Designing a nanobody against a bacterial YbhB/YbcL family protein

The surface this nanobody covers is made almost entirely of loops, where prolines, tryptophans and cysteines lie among charged side chains. It belongs to a bacterial Raf kinase inhibitor-like protein of the YbhB/YbcL family.

Target sequence: MSLQLTSTSFEAGGEIPRRHTCEGEDLSPPLAWTGVPEGTESFALIVDDPDAPDPRAPRMTWVHWVLYDLPADVRELPEGVRTLPPGTREGKNDWRRTGYGGPCPPIGRHRYVHKLYALDAVLGDLGTPTKAELEAAMKGHVLARAELVGTYRKSAR

Starting nanobody: QVQLVESGGGLVQAGGSLRLSCAASGFTFPIFYTWWYRQAPGKEREWVAAIMIRFDITWYADSVKGRFTISRDNAKNTVYLQMNSLKPEDTAVYYCNVESFGRGGGKLDYWGQGTQVTVSA

In silico complex, binder last:
């Protein structure tokens, strides 16, 4: 059985509800996963947007959420999680802080890619790594990867 | 108290140039996007140029590409709109709009009072 990542708030490819975005409460989406490989010692989660600023002419990937060292027995994160599972560590998003930041696309409909990695190790304290630093630390440790893509377009102004 | 002050508007003949300024003050959180909008009499407000401050990424409406340039001065917390080759159709009140994010991550949206640009034939 392969690793699968889902949300009760949106289907794969579907629209992310406003409450998870800058136009609402900016709450993290509920996430759940199944099909965890044998030998998994931790998970990492990276949420990013490859379509910034404009999906017709993308120029950067904007990082929304970075988590690592999620415990091996964890199978979900609740909506708007405030208290992360014990042992979970945070990295830096592109607002230069830890934690979730929701969709806030300046123009057009953007994709928000939720990537879950099952790792064969606990990485330990990396400080507050960027996405790139976390990806470097995960190299050689990834047992499986799952994606969940949601979309969002800001209301017209 | 947050303030956005536009300046640099005025009357100019077609083919001329103007430089608008948007000076920001009183922000306690980082500014991420600054937009220039315009509104002509009897028309809906439309965006013309924008900048993603952190990365110096700019984009423009098709109607102004090649004629307008958005830029910034980080030290003065000021964004500029250089408007060249002006046409009568560019006549409008020009507004700057700033998107910032609060401690909780929610979007904060601020508008200036506007500056009039009039392009005579």
């Amino acid at each position: 059985m392969s690793l699968q990542l889902t949300s009760t708030s949106f289907e794969a490819g579907g629209e992310i509800p406003r409450r998870h975005t800058c136009e609402g409460e900016d709450l993290s989406p509920p996430l759940a996963w199944t099909g965890v490989p044998e030998g998994t010692e931790s998970f990492a989660l990276i949420v990013d947007d490859p379509d910034a600023p404009d999906p017709r002419a993308p120029r950067m990937t904007w990082v929304h959420w970075v988590l690592y060292d999620l415990p091996a027995d964890v199978r979900e994160l609740p909506e708007g999680v405030r208290t992360l599972p014990p042992g979970t560590r945070e990295g830096k998003n592109d607002w230069r802080r830890t934690g979730y930041g929701g969709p806030c696309p300046p123009i057009g409909r953007h994709r928000y890619v939720h990537k879950l990695y099952a790792l064969d190790a606990v990485l330990g304290d990396l400080g507050t790594p960027t996405k790139a630093e976390l990806e470097a630390a995960m190299k050689g440790h990834v047992l499986a990867r799952a994606e969940l893509v949601g979309t969002y377009r800001k209301s017209a102004r | 108290q947050v303030q956005l002050v536009e300046s640099g508007g005025g009357l100019v003949q077609a083919g001329g140039s103007l430089r608008l300024s948007c000076a920001a003050s009183g922000f306690t959180f980082p500014i991420f996007y600054t937009w220039w909008y315009r509104q002509a009499p009897g028309k809906e407000r439309e965006w013309v140029a924008a900048i993603m401050i952190r990365f110096d990424i700019t984009w423009y409406a098709d109607s102004v590409k090649g004629r307008f340039t958005i830029s910034r001065d980080n030290a003065k917390n000021t964004v500029y709109l250089q408007m060249n080759s002006l046409k009568p159709e560019d006549t409008a009140v020009y507004y700057c709009n700033v998107e910032s994010f609060g401690r909780g991550g929610g979007k904060l949206d601020y508008w200036g009072q506007g500056t009039q640009v009039t392009v005579s034939a």

Numbering is sequential along each chain rather than by an antibody scheme, and replacements are always in the binder. However believable they look, the structures and binding effects here are all computed, not measured.

Design 1. F32Y+Y33F+I57L alters CDR1 and CDR2. On the target, W62 and W95 meet binder F32, P106 meets binder Y33, and P53, R59 and M60 meet binder I57. The variant ranks far lower than the start, which remains the working design. No reliable complex emerges, so contacts cannot show which of these conservative changes is responsible.

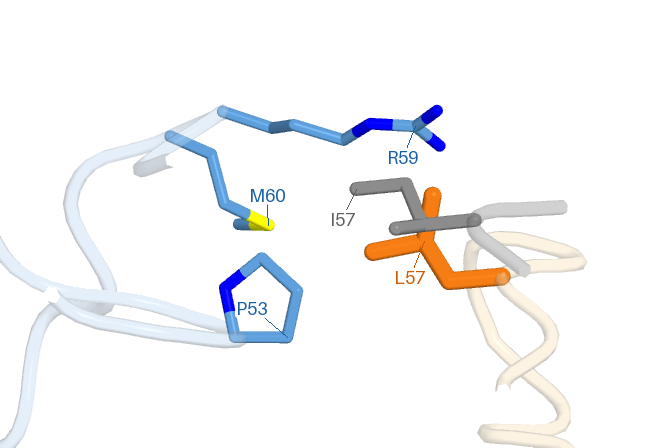
I57L beside target P53, R59 and M60, with the old side chain gray, the new one orange and target residues blue. The close-ups each come from a single predicted structure, whose polar contacts are dashed; the text follows the consensus of the predictions, so the two can differ.

Design 2. F32L alone replaces the CDR1 ring lying against target W62 and W95. This is expected to be a stronger binder and becomes the working design. The leucine touches target W62 and C104, while binder Y33 gains a hydrogen bond to the C104 backbone and binder F55 reaches target D94. Binder K107 loses its contact with target C104 and its closeness to the like-charged K154. A smaller side chain may let CDR1 settle more snugly.

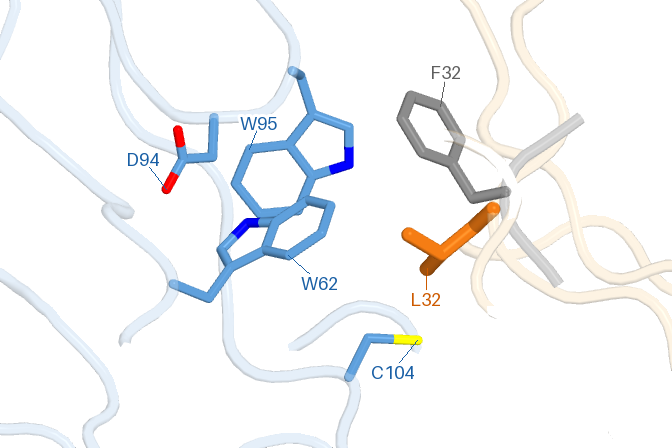
F32L with target W62, D94, W95 and C104.

Design 3. In T58P+G105N, the CDR2 threonine has a backbone hydrogen bond to target R59, and the CDR3 glycine only grazes target D26. The pair outperforms the working design in silico, and both are kept. Proline preserves the bond, and asparagine makes no lasting contact. Binder R54 and F101 now reach target W62 and D26, respectively. Proline may stiffen CDR2, but the two effects cannot be separated.

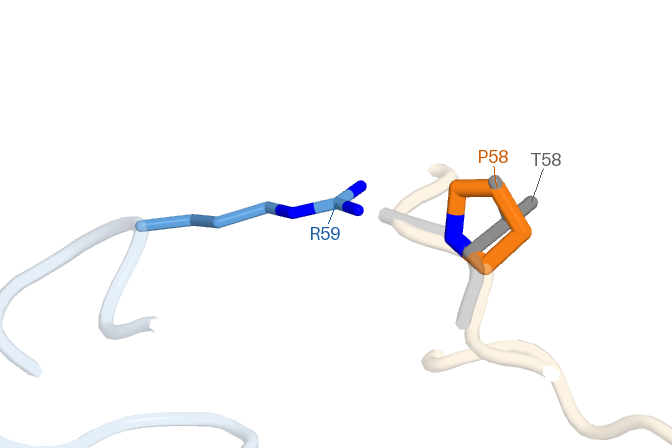
T58P next to target R59.

Design 4. L108R puts a charge at a CDR3 position with no persistent target contact. The ranking is about the same, and leucine stays. Arginine finds no partner on the target either, which probably explains the indifference.

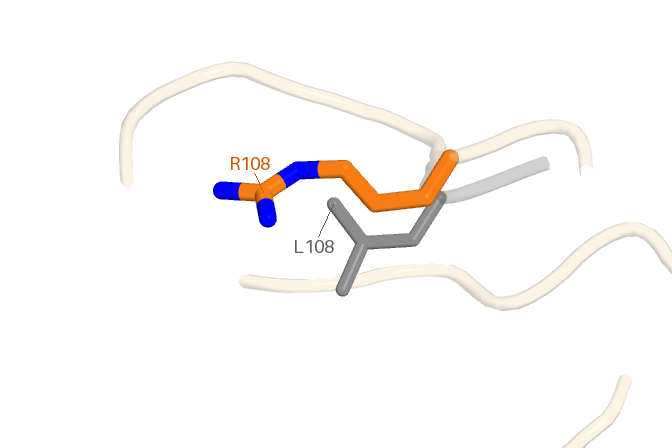
L108R, with no target residue near enough to draw.

Design 5. M52I changes a CDR2 methionine nestled against target P53, M60 and W62. The result is inferior by the score and is dropped. Isoleucine retains target P53 and W62 but misses M60, and binder R54 loses its contact with W62. The shorter, branched side chain seems unable to span this patch.

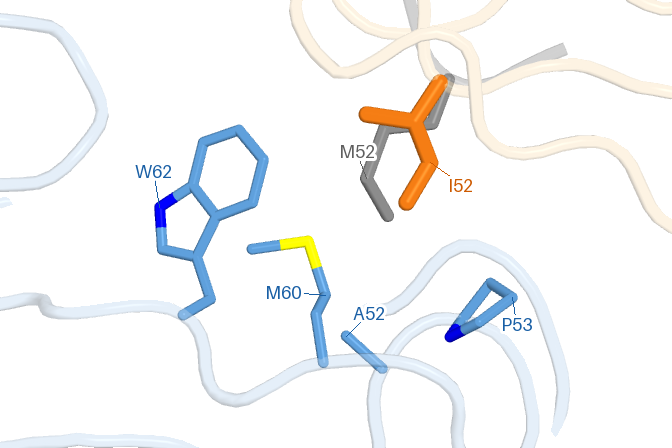
M52I among target A52, P53, M60 and W62.

Design 6. F29D+P30M+K107L replaces two CDR1 residues lacking steady target contacts, along with a CDR3 lysine. That lysine touches target C22, C104 and K154, shares a backbone hydrogen bond with C22, and lies near the positive R157. This design ranks higher, and all three replacements carry forward. Binder M30 meets target W95, the leucine keeps target C22 and C104, and the aspartate stays unengaged. Binder F101 adds contact with target C104, and the backbones of binder F101 and G102 hydrogen-bond to target W95 and R97, respectively. Added nonpolar contact and less charge repulsion are both plausible contributors, though neither is isolated.

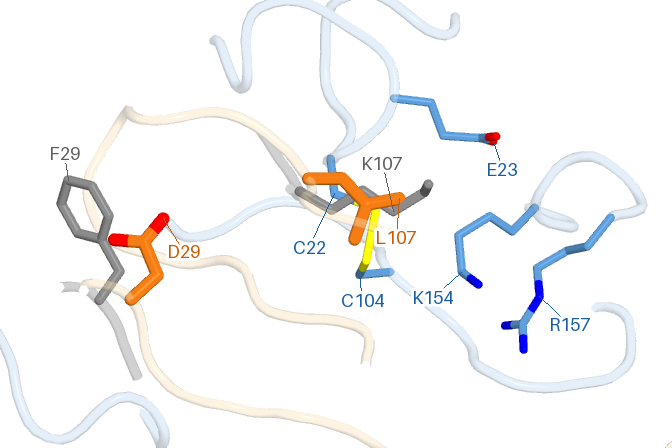
K107L and F29D, with target C22, E23, C104, K154 and R157.

Design 7. M52R+E99D+G102Y changes the methionine on target P53, M60 and W62, the CDR3 glutamate salt-bridged to target K154 and R157, and the glycine bonded to target R97. It underperforms badly in silico, gives no trustworthy binding geometry, and is discarded. A charge in a nonpolar patch, a shorter acid or lost glycine flexibility could each be to blame.

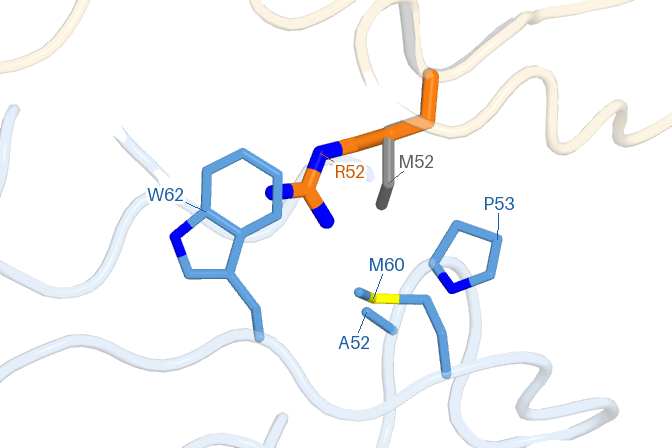
M52R laid onto the earlier design's pose, near target A52, P53, M60 and W62.

Design 8. M30W+Y33W+L107Y enlarges three side chains. The methionine rests on target W95, the tyrosine on target P106 while bonding to the C104 backbone, and the leucine on target C22 and C104. The expected result is a much weaker binder, so the working design stands. Its placement is too uncertain to assign contacts, although crowding is a reasonable guess.

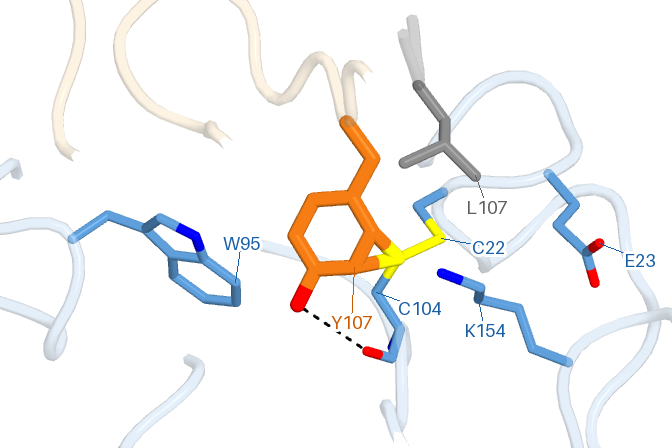
L107Y with target C22, E23, W95, C104 and K154.

Design 9. Y33H+F55L replaces the same tyrosine at target C104 and P106, plus the CDR2 phenylalanine against target M60, W62 and D94. By the score it is far inferior, and neither change is kept. There is no dependable model of the complex. Histidine may fall short of the backbone bond, or leucine may cover too little surface.

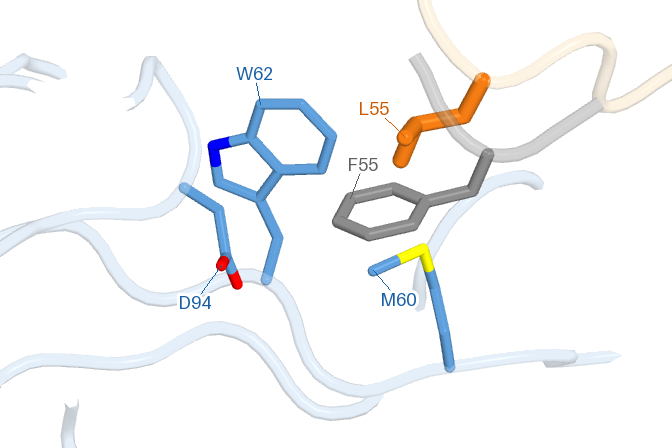
F55L beside target M60, W62 and D94.

Design 10. M30V+N97E+E99W involves the methionine on target W95, the CDR3 asparagine hydrogen-bonded to target R157, and the glutamate paired with target K154 and R157. It ranks lower and is set aside. Valine still touches target W95, binder E97 forms a salt bridge with target R157, and tryptophan lies against target C104, P106 and K154. Both salt bridges of binder E99 disappear, as do the hydrogen bond of binder Y33 and the contacts of binder W35 and W47 with target R157 and I107. The new interactions apparently do not repay these losses.

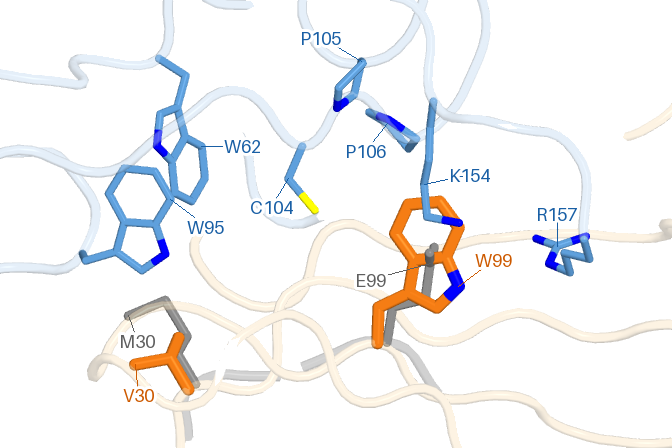
E99W and M30V, with target W95, C104, P106, K154 and R157 among the residues drawn.

Design 11. L32Y+R54K alters the leucine now touching target W62, W95 and C104, and the CDR2 arginine that contacts target W62 and R96 and bonds to the D94 backbone. The pair underperforms heavily in silico and is rejected, with no credible bound arrangement to inspect. Tyrosine at binder position 32 also features in design 1, suggesting it is too large or polar, but it is never tested alone.

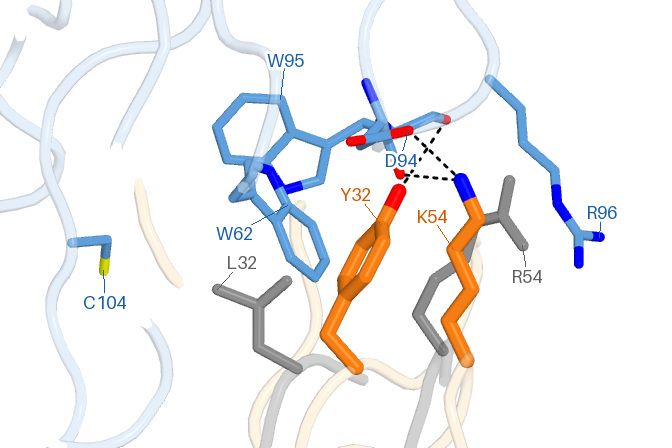
R54K and L32Y near target W62, D94, W95, R96 and C104.

Design 12. F101I removes a CDR3 ring that touches target C22, D26, W95 and C104, at a position whose backbone bonds to W95. This is expected to be a weaker binder, so phenylalanine stays. Isoleucine only brushes target C22 and W95, and binder G102 loses its bond to target R97. The broad ring probably both fills the site and positions the neighboring backbone.

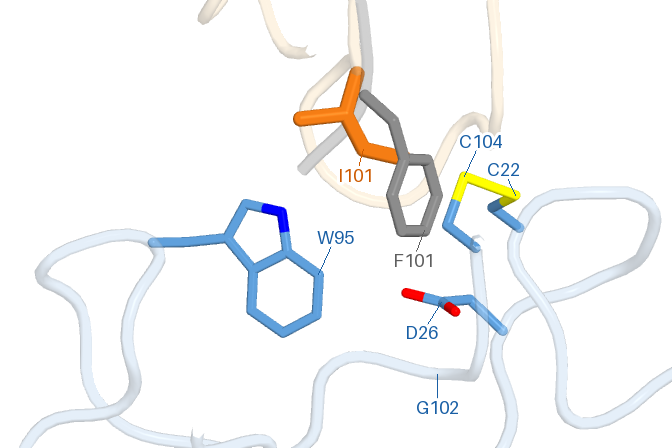
F101I with target C22, D26, W95, G102 and C104.

Design 13. N97S shortens the asparagine that hydrogen-bonds to target R157. It comes out roughly level with the working design and is not adopted. Serine makes the same bond, although binder Y37 loses its own to that arginine. Either small polar side chain appears adequate.

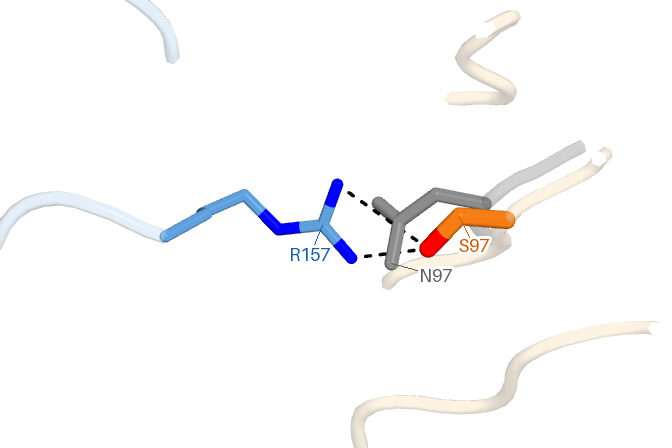
N97S beside target R157.

Design 14. E99R+F101P replaces the acid paired with target K154 and R157 and the ring on target C22, D26, W95 and C104. It ranks far lower, leaving the working design unchanged. The binder cannot be placed with confidence. Arginine would likely repel the two basic residues, while proline would remove the aromatic contacts and could distort CDR3.

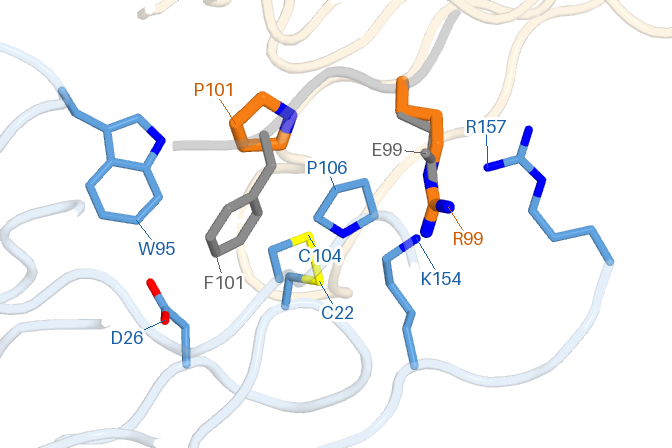
F101P and E99R laid onto the earlier design's pose, with target C22, D26, W95, C104, P106, K154 and R157.

Design 15. Y33V+E99M puts nonpolar residues in place of the tyrosine at target C104 and P106 and the glutamate at target K154 and R157. It is greatly inferior by the score and is not kept. No convincing complex is predicted. Losing a hydrogen bond and two salt bridges is a likely cause, though each replacement's share is unknown.

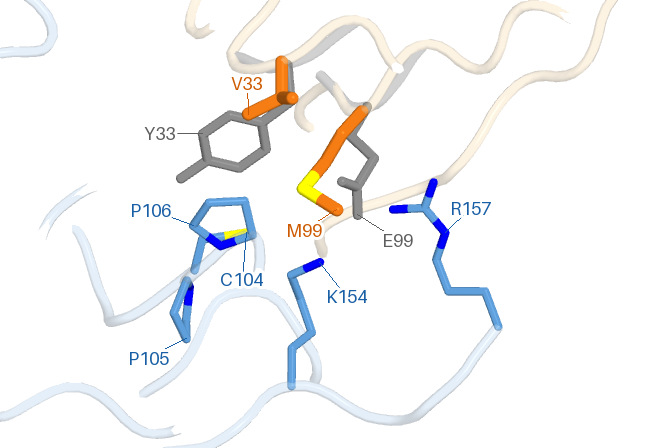
E99M and Y33V laid onto the earlier design's pose, near target C104, P105, P106, K154 and R157.

The best overall is design 6, which carries F29D+P30M+F32L+T58P+G105N+K107L. It ranks far higher than the start and has a confidently predicted interface.

Final sequence: QVQLVESGGGLVQAGGSLRLSCAASGFTDMILYTWWYRQAPGKEREWVAAIMIRFDIPWYADSVKGRFTISRDNAKNTVYLQMNSLKPEDTAVYYCNVESFGRGNGLLDYWGQGTQVTVSA

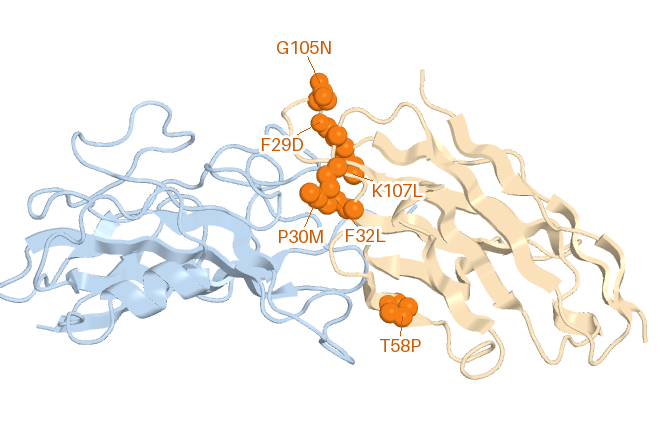
The whole final complex, with the target pale blue, the binder pale orange and side chains that differ from the start as orange spheres.

The predictions favor nonpolar side chains of well-matched size on this target. Around target W62, W95 and C104, leucine is preferred to phenylalanine at binder position 32, and phenylalanine to isoleucine at 101. Methionine at binder position 52 spans target P53, M60 and W62 better than isoleucine, with binder F55 and I57 alongside. Those three preferences rest on single replacements, whereas binder M30, P58 and L107 are supported only as members of combinations.

The favored polar pattern has binder Y33 and R54 bonding to the target backbone at C104 and D94. Binder E99 pairs with target K154 and R157, and binder D109, Y37 and N97 also engage that arginine. Serine is tolerated at binder position 97, as is arginine at 108. Every combination that replaces binder Y33 or E99, or puts tyrosine at 32, ranks lower, so the predictions argue against those moves, although none is tested alone.